The binder covers a broad surface of a HAD family hydrolase: a hydrophobic stretch of β-strands, the helices beside them, and neighboring loops rich in aspartate.

Target sequence: MARSSRRALVNAQADGWTCVIVTNGRTIQQETKIRNPGLDRLVQGWVVSEAVGHKKPEPEIFQAAAAAVGLPLPGAWVIGDSPHADIAGADALGLRSVWVTDGRPWTQGSYEPTHTAPDVASAINHAIGTRP

Starting design, a 64-residue minibinder: MPTIYIDIDSLLIDLLDDARRGGSRRDRRRRRRIIRRLIRTFYRFYPNGSLEALEAYLRAILRR

Modelled complex:
């Protein structure tokens, strides 16, 4: 039973955080990935690049995600495993980020994540623990 | 209010990885990389595949 990420999402929401999925891909496929494991009931929204017409790391998809939940972007965290899509996207917008390493070293030279974590559960726990 | 934007594939890997199994950090790293590749492959061939089908697919391939 993979409970740590579900628990982290629940804890984030209990702690006043809004969690939004931002994903590159085709709408039907990505929504299947969200709905089948019940993540649609654990996050407050999602955006898919096909539906938005822009993909990570383009700022427009993150702006669409913020608009989807009616919240401003500044002060947000971006969590993901792709240096180019997730971390570069966050960097370009001045957002904080946690790179999910899966044990890989960081190899980019011109930008870097705010924090690294081995998995998403740890990344979420870090983000909510650093509330200003 | 504070917002977190999260990649779906990173979340799926967490949900499908059995953290309770333990093992070395190197073993967990390898397993998670394999899961990432297998999720990509699974949805390429079964775009509407259920979570149960994905779990069975992973179990069949990772049982060794």
């Amino acid at each position: 039973m993979a409970r740590s990420s579900r628990r982290a999402l629940v804890n984030a929401q209990a702690d006043g955080w809004t969690c939004v999925i931002v994903t590159n891909g085709r709408t039907i496929q990505q929504e299947t990935k969200i709905r089948n494991p019940g993540l649609d009931r654990l996050v407050q929204g999602w955006v898919v690049s096909e539906a938005v017409g822009h993909k990570k790391p383009e700022p427009e998809i993150f702006q669409a995600a913020a608009a989807a939940v009616g919240l401003p972007l500044p002060g947000a965290w971006v969590i993901g495993d792709s240096p180019h899509a997730d971390i570069a996207g966050a960097d370009a917008l001045g957002l904080r980020s946690v790179w999910v390493t899966d044990g890989r070293p960081w190899t980019q030279g011109s930008y870097e994540p705010t924090h690294t974590a081995p998995d998403v559960a740890s990344a979420i726990n870090h983000a909510i623990g650093t509330r200003p | 209010m504070p917002t977190i934007y999260i990649d779906i594939d990173s979340l799926l890997i967490d949900l499908l990885d059995d953290a309770r199994r333990g093992g070395s950090r190197r073993d967990r790293r390898r397993r998670r990389r394999i899961i990432r590749r297998l999720i990509r492959t699974f949805y390429r061939f079964y775009p509407n595949g259920s979570l149960e089908a994905l779990e069975a697919y992973l179990r069949a391939i990772l049982r060794r």

All structures and outcomes here are computed predictions, with no measured affinity behind them.

In the starting model, binder residues 3 to 6 form a strand that makes backbone hydrogen bonds with two target strands, one around Val20 and the other around Trp77 and Ile79. The binder's first helix lies against target Lys33, Leu39 and Val120. Its second helix presents arginines to target Asp81, Asp102 and Asp119, and its third touches Asn36 and Pro37. Each variant is made from, and compared with, the working design, meaning the best design so far.

L16Q, in the first helix, is predicted to be neutral. Neither leucine nor glutamine keeps a steady contact with the target, which probably explains why the change in polarity matters so little. The substitution is not kept.

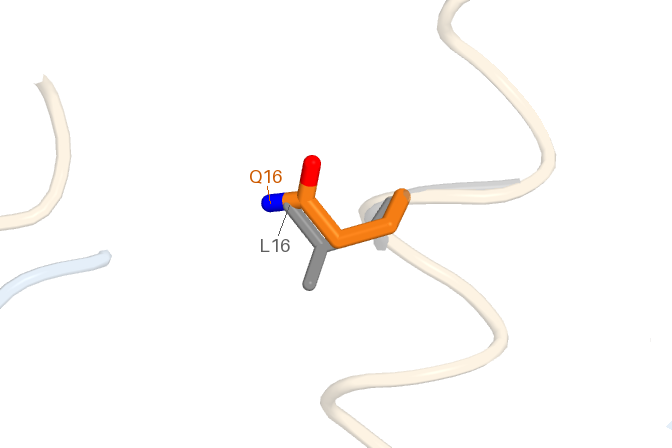
Close-up of L16Q, with the old side chain gray and the new one orange; target residues, blue in close-ups, are too distant to be drawn here. The close-ups each come from a single predicted structure, whose polar contacts are dashed; the text goes by what most predictions agree on, which may be fewer bonds.

I4L in the strand, with Y43F in the second helix, ranks worse. Leu4 keeps the backbone pairing but trades target Ala127 for Trp77 and Ile124. Phe43 stays against target Lys33 and reaches Thr32, while losing the contacts with Gln29. Both substitutions are chemically conservative, and either could be responsible.

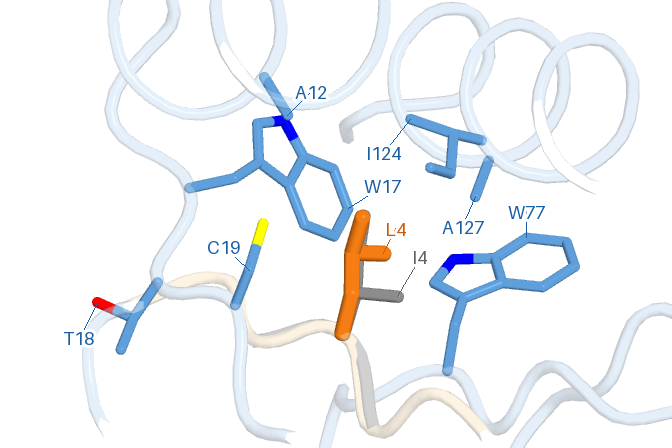
I4L among target Trp17, Cys19, Trp77, Ile124 and Ala127.

With L11F and D14H, both in the first helix, the variant ranks far lower. In the working design, Leu11 sits against target Ile21, Leu39 and Val120, while Asp14 hydrogen-bonds to Ser5 and the backbone of Val120 and Ala121. The variant cannot be placed reliably on the target, so crowding by phenylalanine and loss of the aspartate's hydrogen bonds remain conjectures.

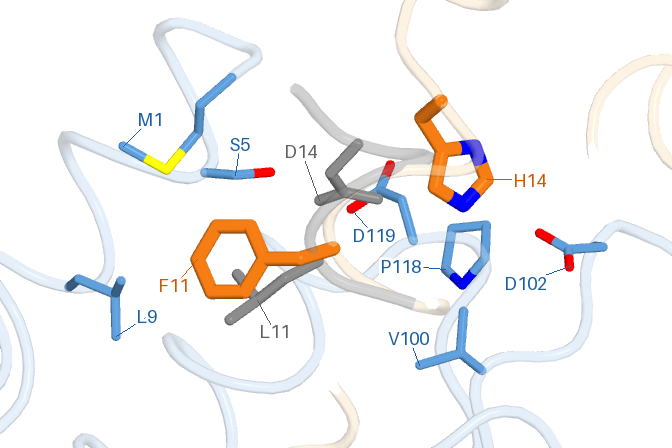
D14H and L11F with target Ser5, Leu9, Val100, Asp102 and Asp119.

D7I, in the loop after the strand, and R36E, in the second helix, together rank far worse. Both remove salt-bridging side chains: Asp7 pairs with target Lys56, and Arg36 with target Asp81 and Asp102. Glutamate could be repelled by those aspartates, but the modelled complex is too uncertain to show new contacts.

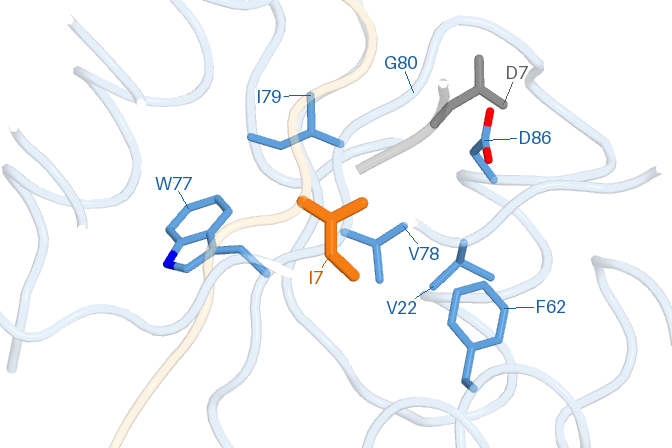
D7I, with the variant laid onto the earlier design's pose, near target Val22, Phe62, Ile79 and Asp86.

The modelled interaction gets weaker with I4V in the strand and D9N in the first helix. The shorter Val4 retains target Trp17 and Ile79 but no longer reaches Cys19 or Ala127. Asn9 makes a hydrogen bond to target Lys33 where aspartate makes a salt bridge. Reduced packing and lost charge pairing are both plausible costs.

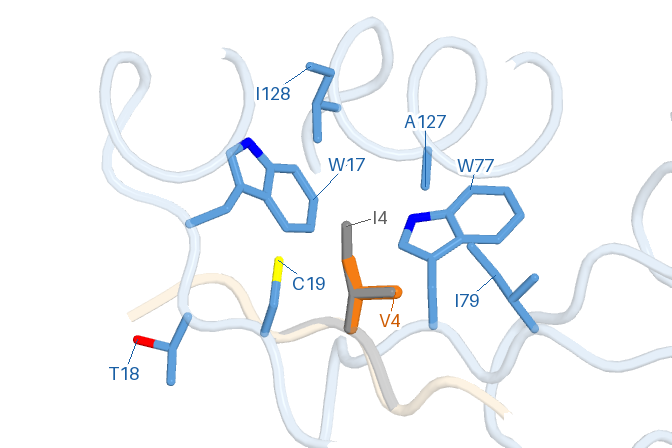
I4V beside target Trp17, Cys19, Ile79 and Ala127.

R29N and R32Y, both in the second helix, are predicted to be deleterious as a pair. Arg29 rests against target Asp102 and Gly103, whereas Asn29 hydrogen-bonds to the Gly103 backbone and touches Arg104. Tyr32 gains a hydrogen bond to target Asp81, but the salt bridges from binder positions 32 and 36 to Asp102 disappear. Neutral hydrogen bonds may be a poor exchange on this acidic surface.

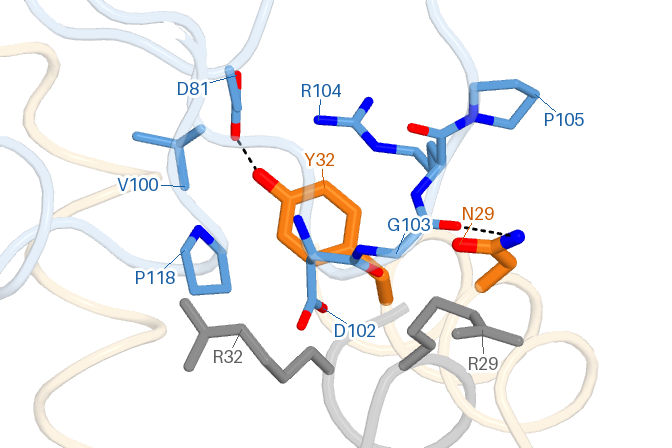
R32Y and R29N with target Asp81, Asp102, Gly103 and Arg104.

Combining D14Y in the first helix with R20M in the following loop gives a lower rank. Tyr14 hydrogen-bonds to target Asp102 and the Pro118 backbone, giving up the aspartate's bonds to Ser5, Val120 and Ala121. Those last two residues begin a target helix, where exposed backbone amides typically suit a carboxylate. Position 20 has no steady contact before or after, so D14Y is the likelier cause, though it is not tested alone.

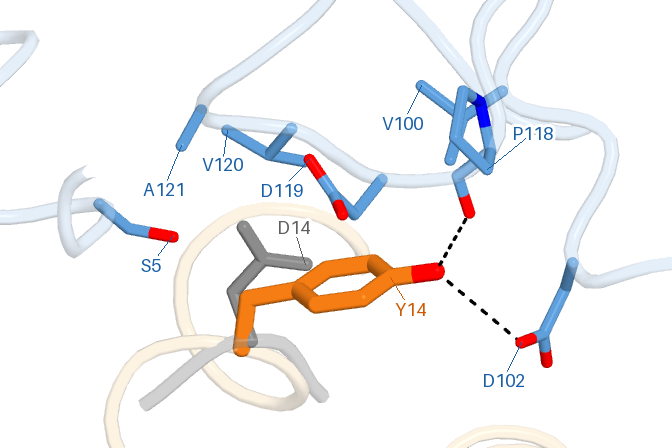
D14Y near target Ser5, Asp102, Pro118, Val120 and Ala121.

The modelled interface deteriorates with L11M in the first helix and R32Y in the second. Methionine touches target Ile21, Leu39 and Val120, just as leucine does. Tyr32 again trades the salt bridge with target Asp102 for a hydrogen bond to Asp81, and binder Arg36 again loses its bridge to Asp102. The repeated pattern casts suspicion on R32Y without isolating it.

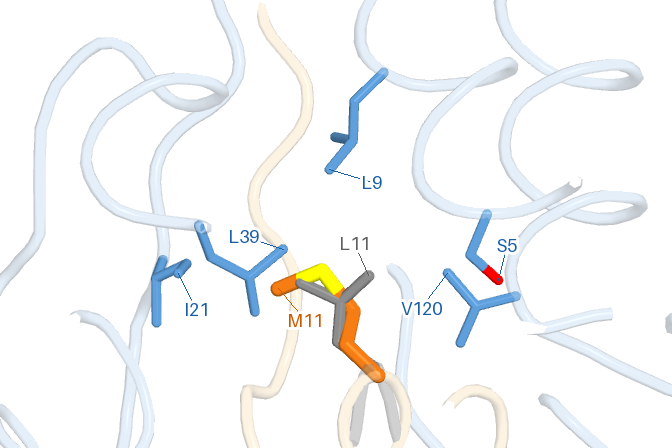
L11M among target Leu9, Ile21, Leu39 and Val120.

I8A, at the start of the first helix, ranks better. Isoleucine contacts target Ile21, Thr23, Lys33 and Ile34, of which alanine keeps only Thr23. Nearby, binder Leu11 shifts from target Ile21 to Leu9, and binder Leu12 takes over from Leu15 against target Pro37. The smaller residue may let the helix settle more comfortably, although the contacts alone do not explain the gain. I8A enters the working design.

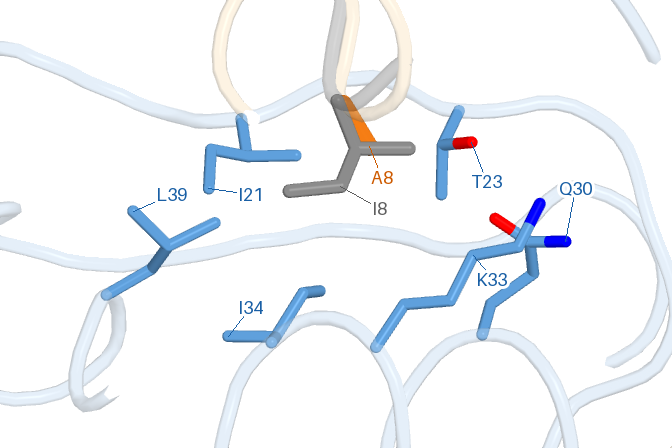
I8A with target Ile21, Thr23, Lys33 and Ile34.

R28N, in the second helix, weakens the modelled interaction. In the new working design, Arg28 forms a salt bridge with target Asp119, whereas the shorter, neutral asparagine finds no steady partner. Binder Asp14 and Arg32 also lose their packing against Asp119. Length and positive charge both appear useful here.

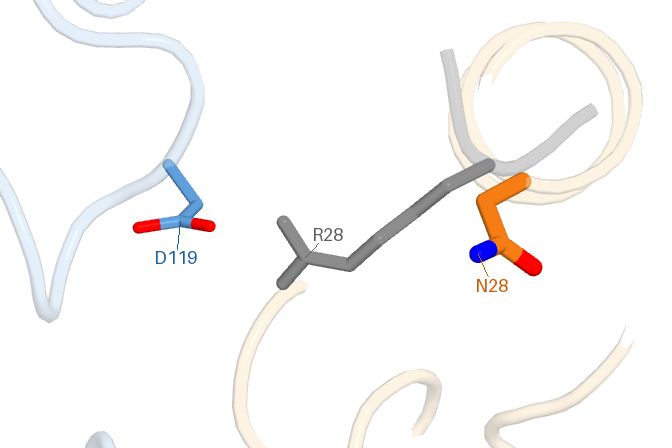
R28N and target Asp119.

I13N with D18W, both in the first helix, ranks far lower. Ile13 only grazes target Asp81, but Asp18 lies against target Ala2 and Arg3 and hydrogen-bonds to Ser4 and Ser5. Neither replacement holds a contact, and binder Arg28 loses its salt bridge to target Asp119. Releasing the target's N-terminal segment may contribute, as may asparagine's low helix propensity.

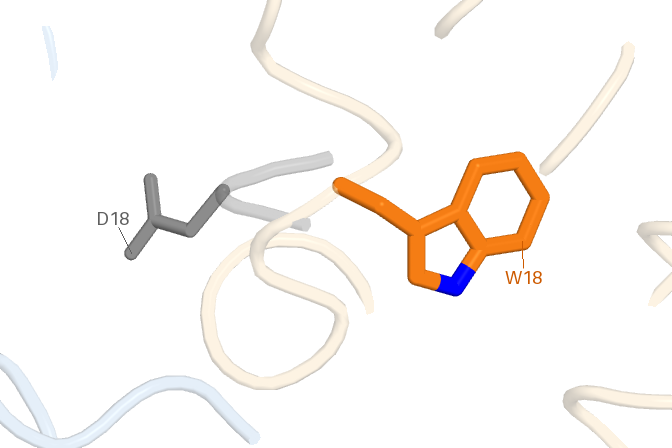
D18W, with the old binder laid onto the new pose and no target residue near enough to be drawn.

On its own, R36F in the second helix is predicted to be deleterious. Arginine forms salt bridges with target Asp81 and Asp102, while phenylalanine merely brushes Asp81. A nonpolar ring cannot pair with these carboxylates, so lost charge complementarity is the likely cause. That reading also fits the earlier variant containing R36E.

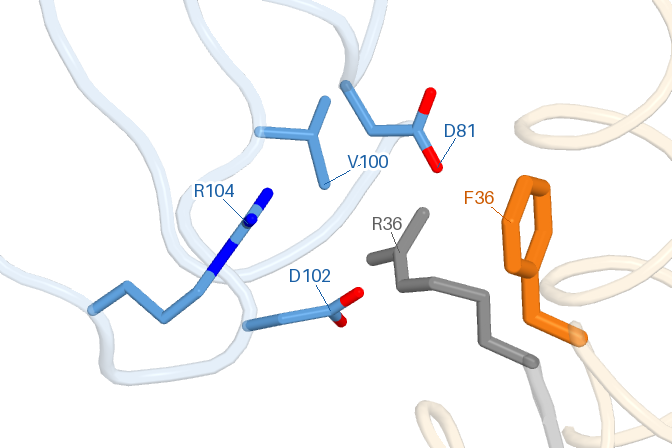
R36F near target Asp81, Val100, Asp102 and Arg104.

The variant carrying L15M in the first helix and R28H in the second ranks worse. Met15 keeps target Leu39 but exchanges Arg6 for Pro37. His28, like asparagine before it, fails to maintain the salt bridge to target Asp119. Histidine is shorter than arginine and mostly uncharged, which could account for the result, though methionine may share the cost.

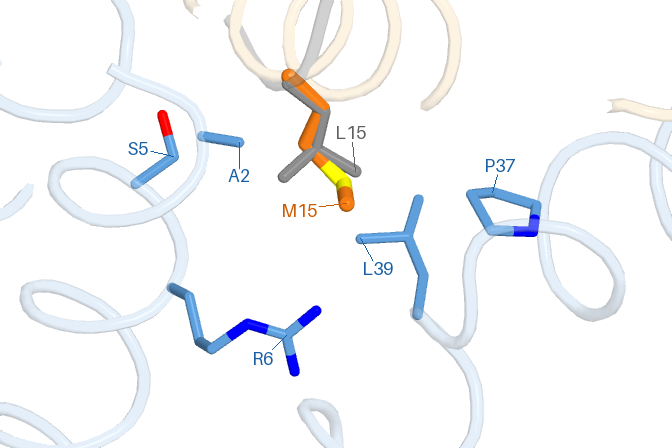
L15M with target Arg6, Pro37 and Leu39.

T3F and I6D, both in the strand, rank far worse together. In the working design, Thr3 touches target Thr18 and pairs with the Trp77 backbone, while Ile6 pairs with Val20 and Val22 and rests against Ile124. No dependable binding arrangement emerges for the variant. A charge in these hydrophobic surroundings is likely to be costly, and a bulky ring may further disturb the strand.

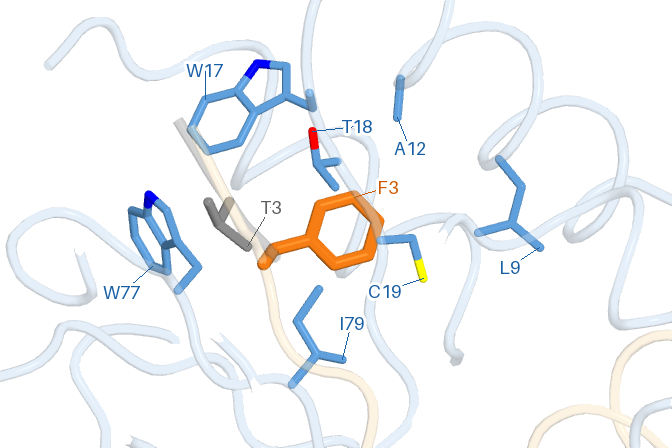
T3F with target Trp17, Thr18, Cys19, Trp77 and Ile79.

With Y5F in the strand and R29Y in the second helix, the modelled interface improves. Phe5 keeps the tyrosine's contacts with target Val20, Val22, Ala65, Ala66, Leu73, Ala76 and Val78, and adds Phe62. Such a nonpolar pocket plausibly prefers a ring without a hydroxyl. Tyr29 keeps target Asp102 and Gly103 and adds Pro118, and the arginine it replaces has no salt bridge to lose. Their separate contributions are unknown, and both substitutions join I8A in the working design.

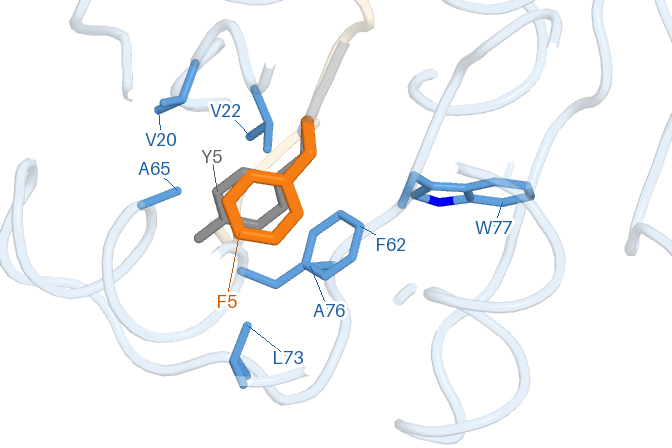
Y5F among target Val20, Val22, Phe62, Ala65 and Leu73.

P2R, just before the strand, and D18E, in the first helix, are jointly predicted to be beneficial. Arg2 preserves the contact with target Trp17 and the backbone pairing with Thr18, and adds a salt bridge and a hydrogen bond to Asp15. Asp18 has no steady contact in the current working design, whereas the longer Glu18 reaches target Ser4 and hydrogen-bonds to Ser5. Either gain could explain the result, and both substitutions are carried forward.

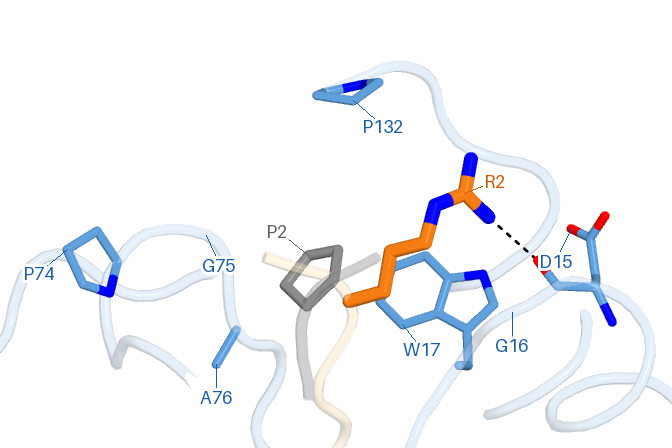
P2R beside target Asp15, Gly16 and Trp17.

S10D, in the first helix, ranks lower. Serine hydrogen-bonds to both the side chain and the backbone of target Asp81. Aspartate keeps only the backbone bond and, although it touches Gly80 and Val120, brings negative charge close to target Asp81 and Asp86. Binder Asp7 also loses its backbone pairing with target Ile79. Charge repulsion is a reasonable explanation.

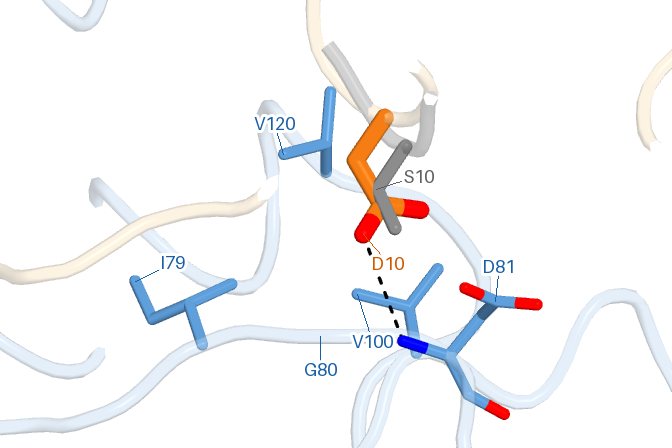
S10D near target Ile79, Gly80, Asp81 and Val120.

The modelled interaction gets much weaker with A19Y in the first helix and S50N in the loop before the third. Position 19 has no steady target contact in either form. Ser50 skims target Asn36, and Asn50 skims Asn36 and Pro37. Elsewhere, binder Glu18, Arg32 and Arg33 lose contacts with target Ser5, Pro118 and Arg104, respectively, but the local changes do not explain so large a drop.

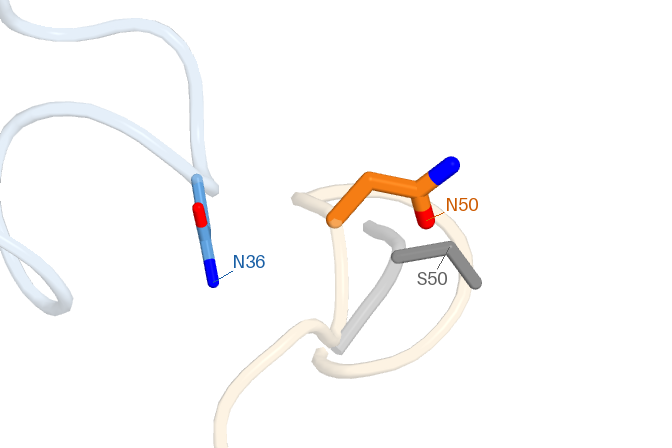
S50N beside target Asn36, with the old binder laid onto the new pose.

The best design overall carries P2R, Y5F, I8A, D18E and R29Y. It ranks far better than the starting design, and its interface is predicted with confidence.

Final sequence: MRTIFIDADSLLIDLLDEARRGGSRRDRYRRRRIIRRLIRTFYRFYPNGSLEALEAYLRAILRR

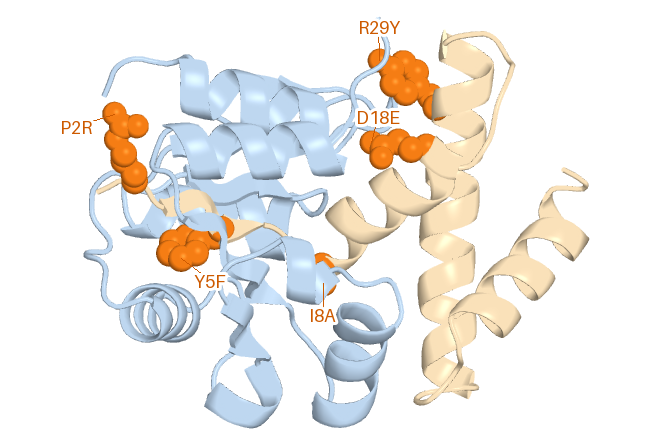
The whole final complex, with the target pale blue, the binder pale orange and the side chains that differ from the start as orange spheres.

For this target, the predictions favor a binder strand paired with both target strands and carrying hydrophobic side chains: isoleucine at positions 4 and 6, and phenylalanine at 5 in the pocket by target Phe62. In the first helix, single substitutions support a small alanine at position 8 and a neutral, hydrogen-bonding serine at 10. The best design also retains Leu11 and Leu15 against target Leu39, Asp7 and Asp9 opposite target Lys56 and Lys33, and Asp14 at the backbone of target Val120 and Ala121. The evidence for these retained residues, as for the strand, comes only from paired substitutions.

Opposite the target's acidic loops, the predictions favor arginine at binder positions 36 and 28, and probably at 32, although the Arg28 salt bridge does not persist in the final model. Tyr29 against target Pro118, Arg2 beside target Asp15 and Glu18 at target Ser5 each belong to a favorable pair of substitutions.

The models argue against adding negative charge near target Asp81 and against replacing salt-bridging arginines with neutral residues. Less directly, they also disfavor a charge at binder position 6 and aromatic replacements at positions 3, 11, 14, 18 and 19. As I8A shows, a side chain that touches more of the target is not always the one predicted to bind better.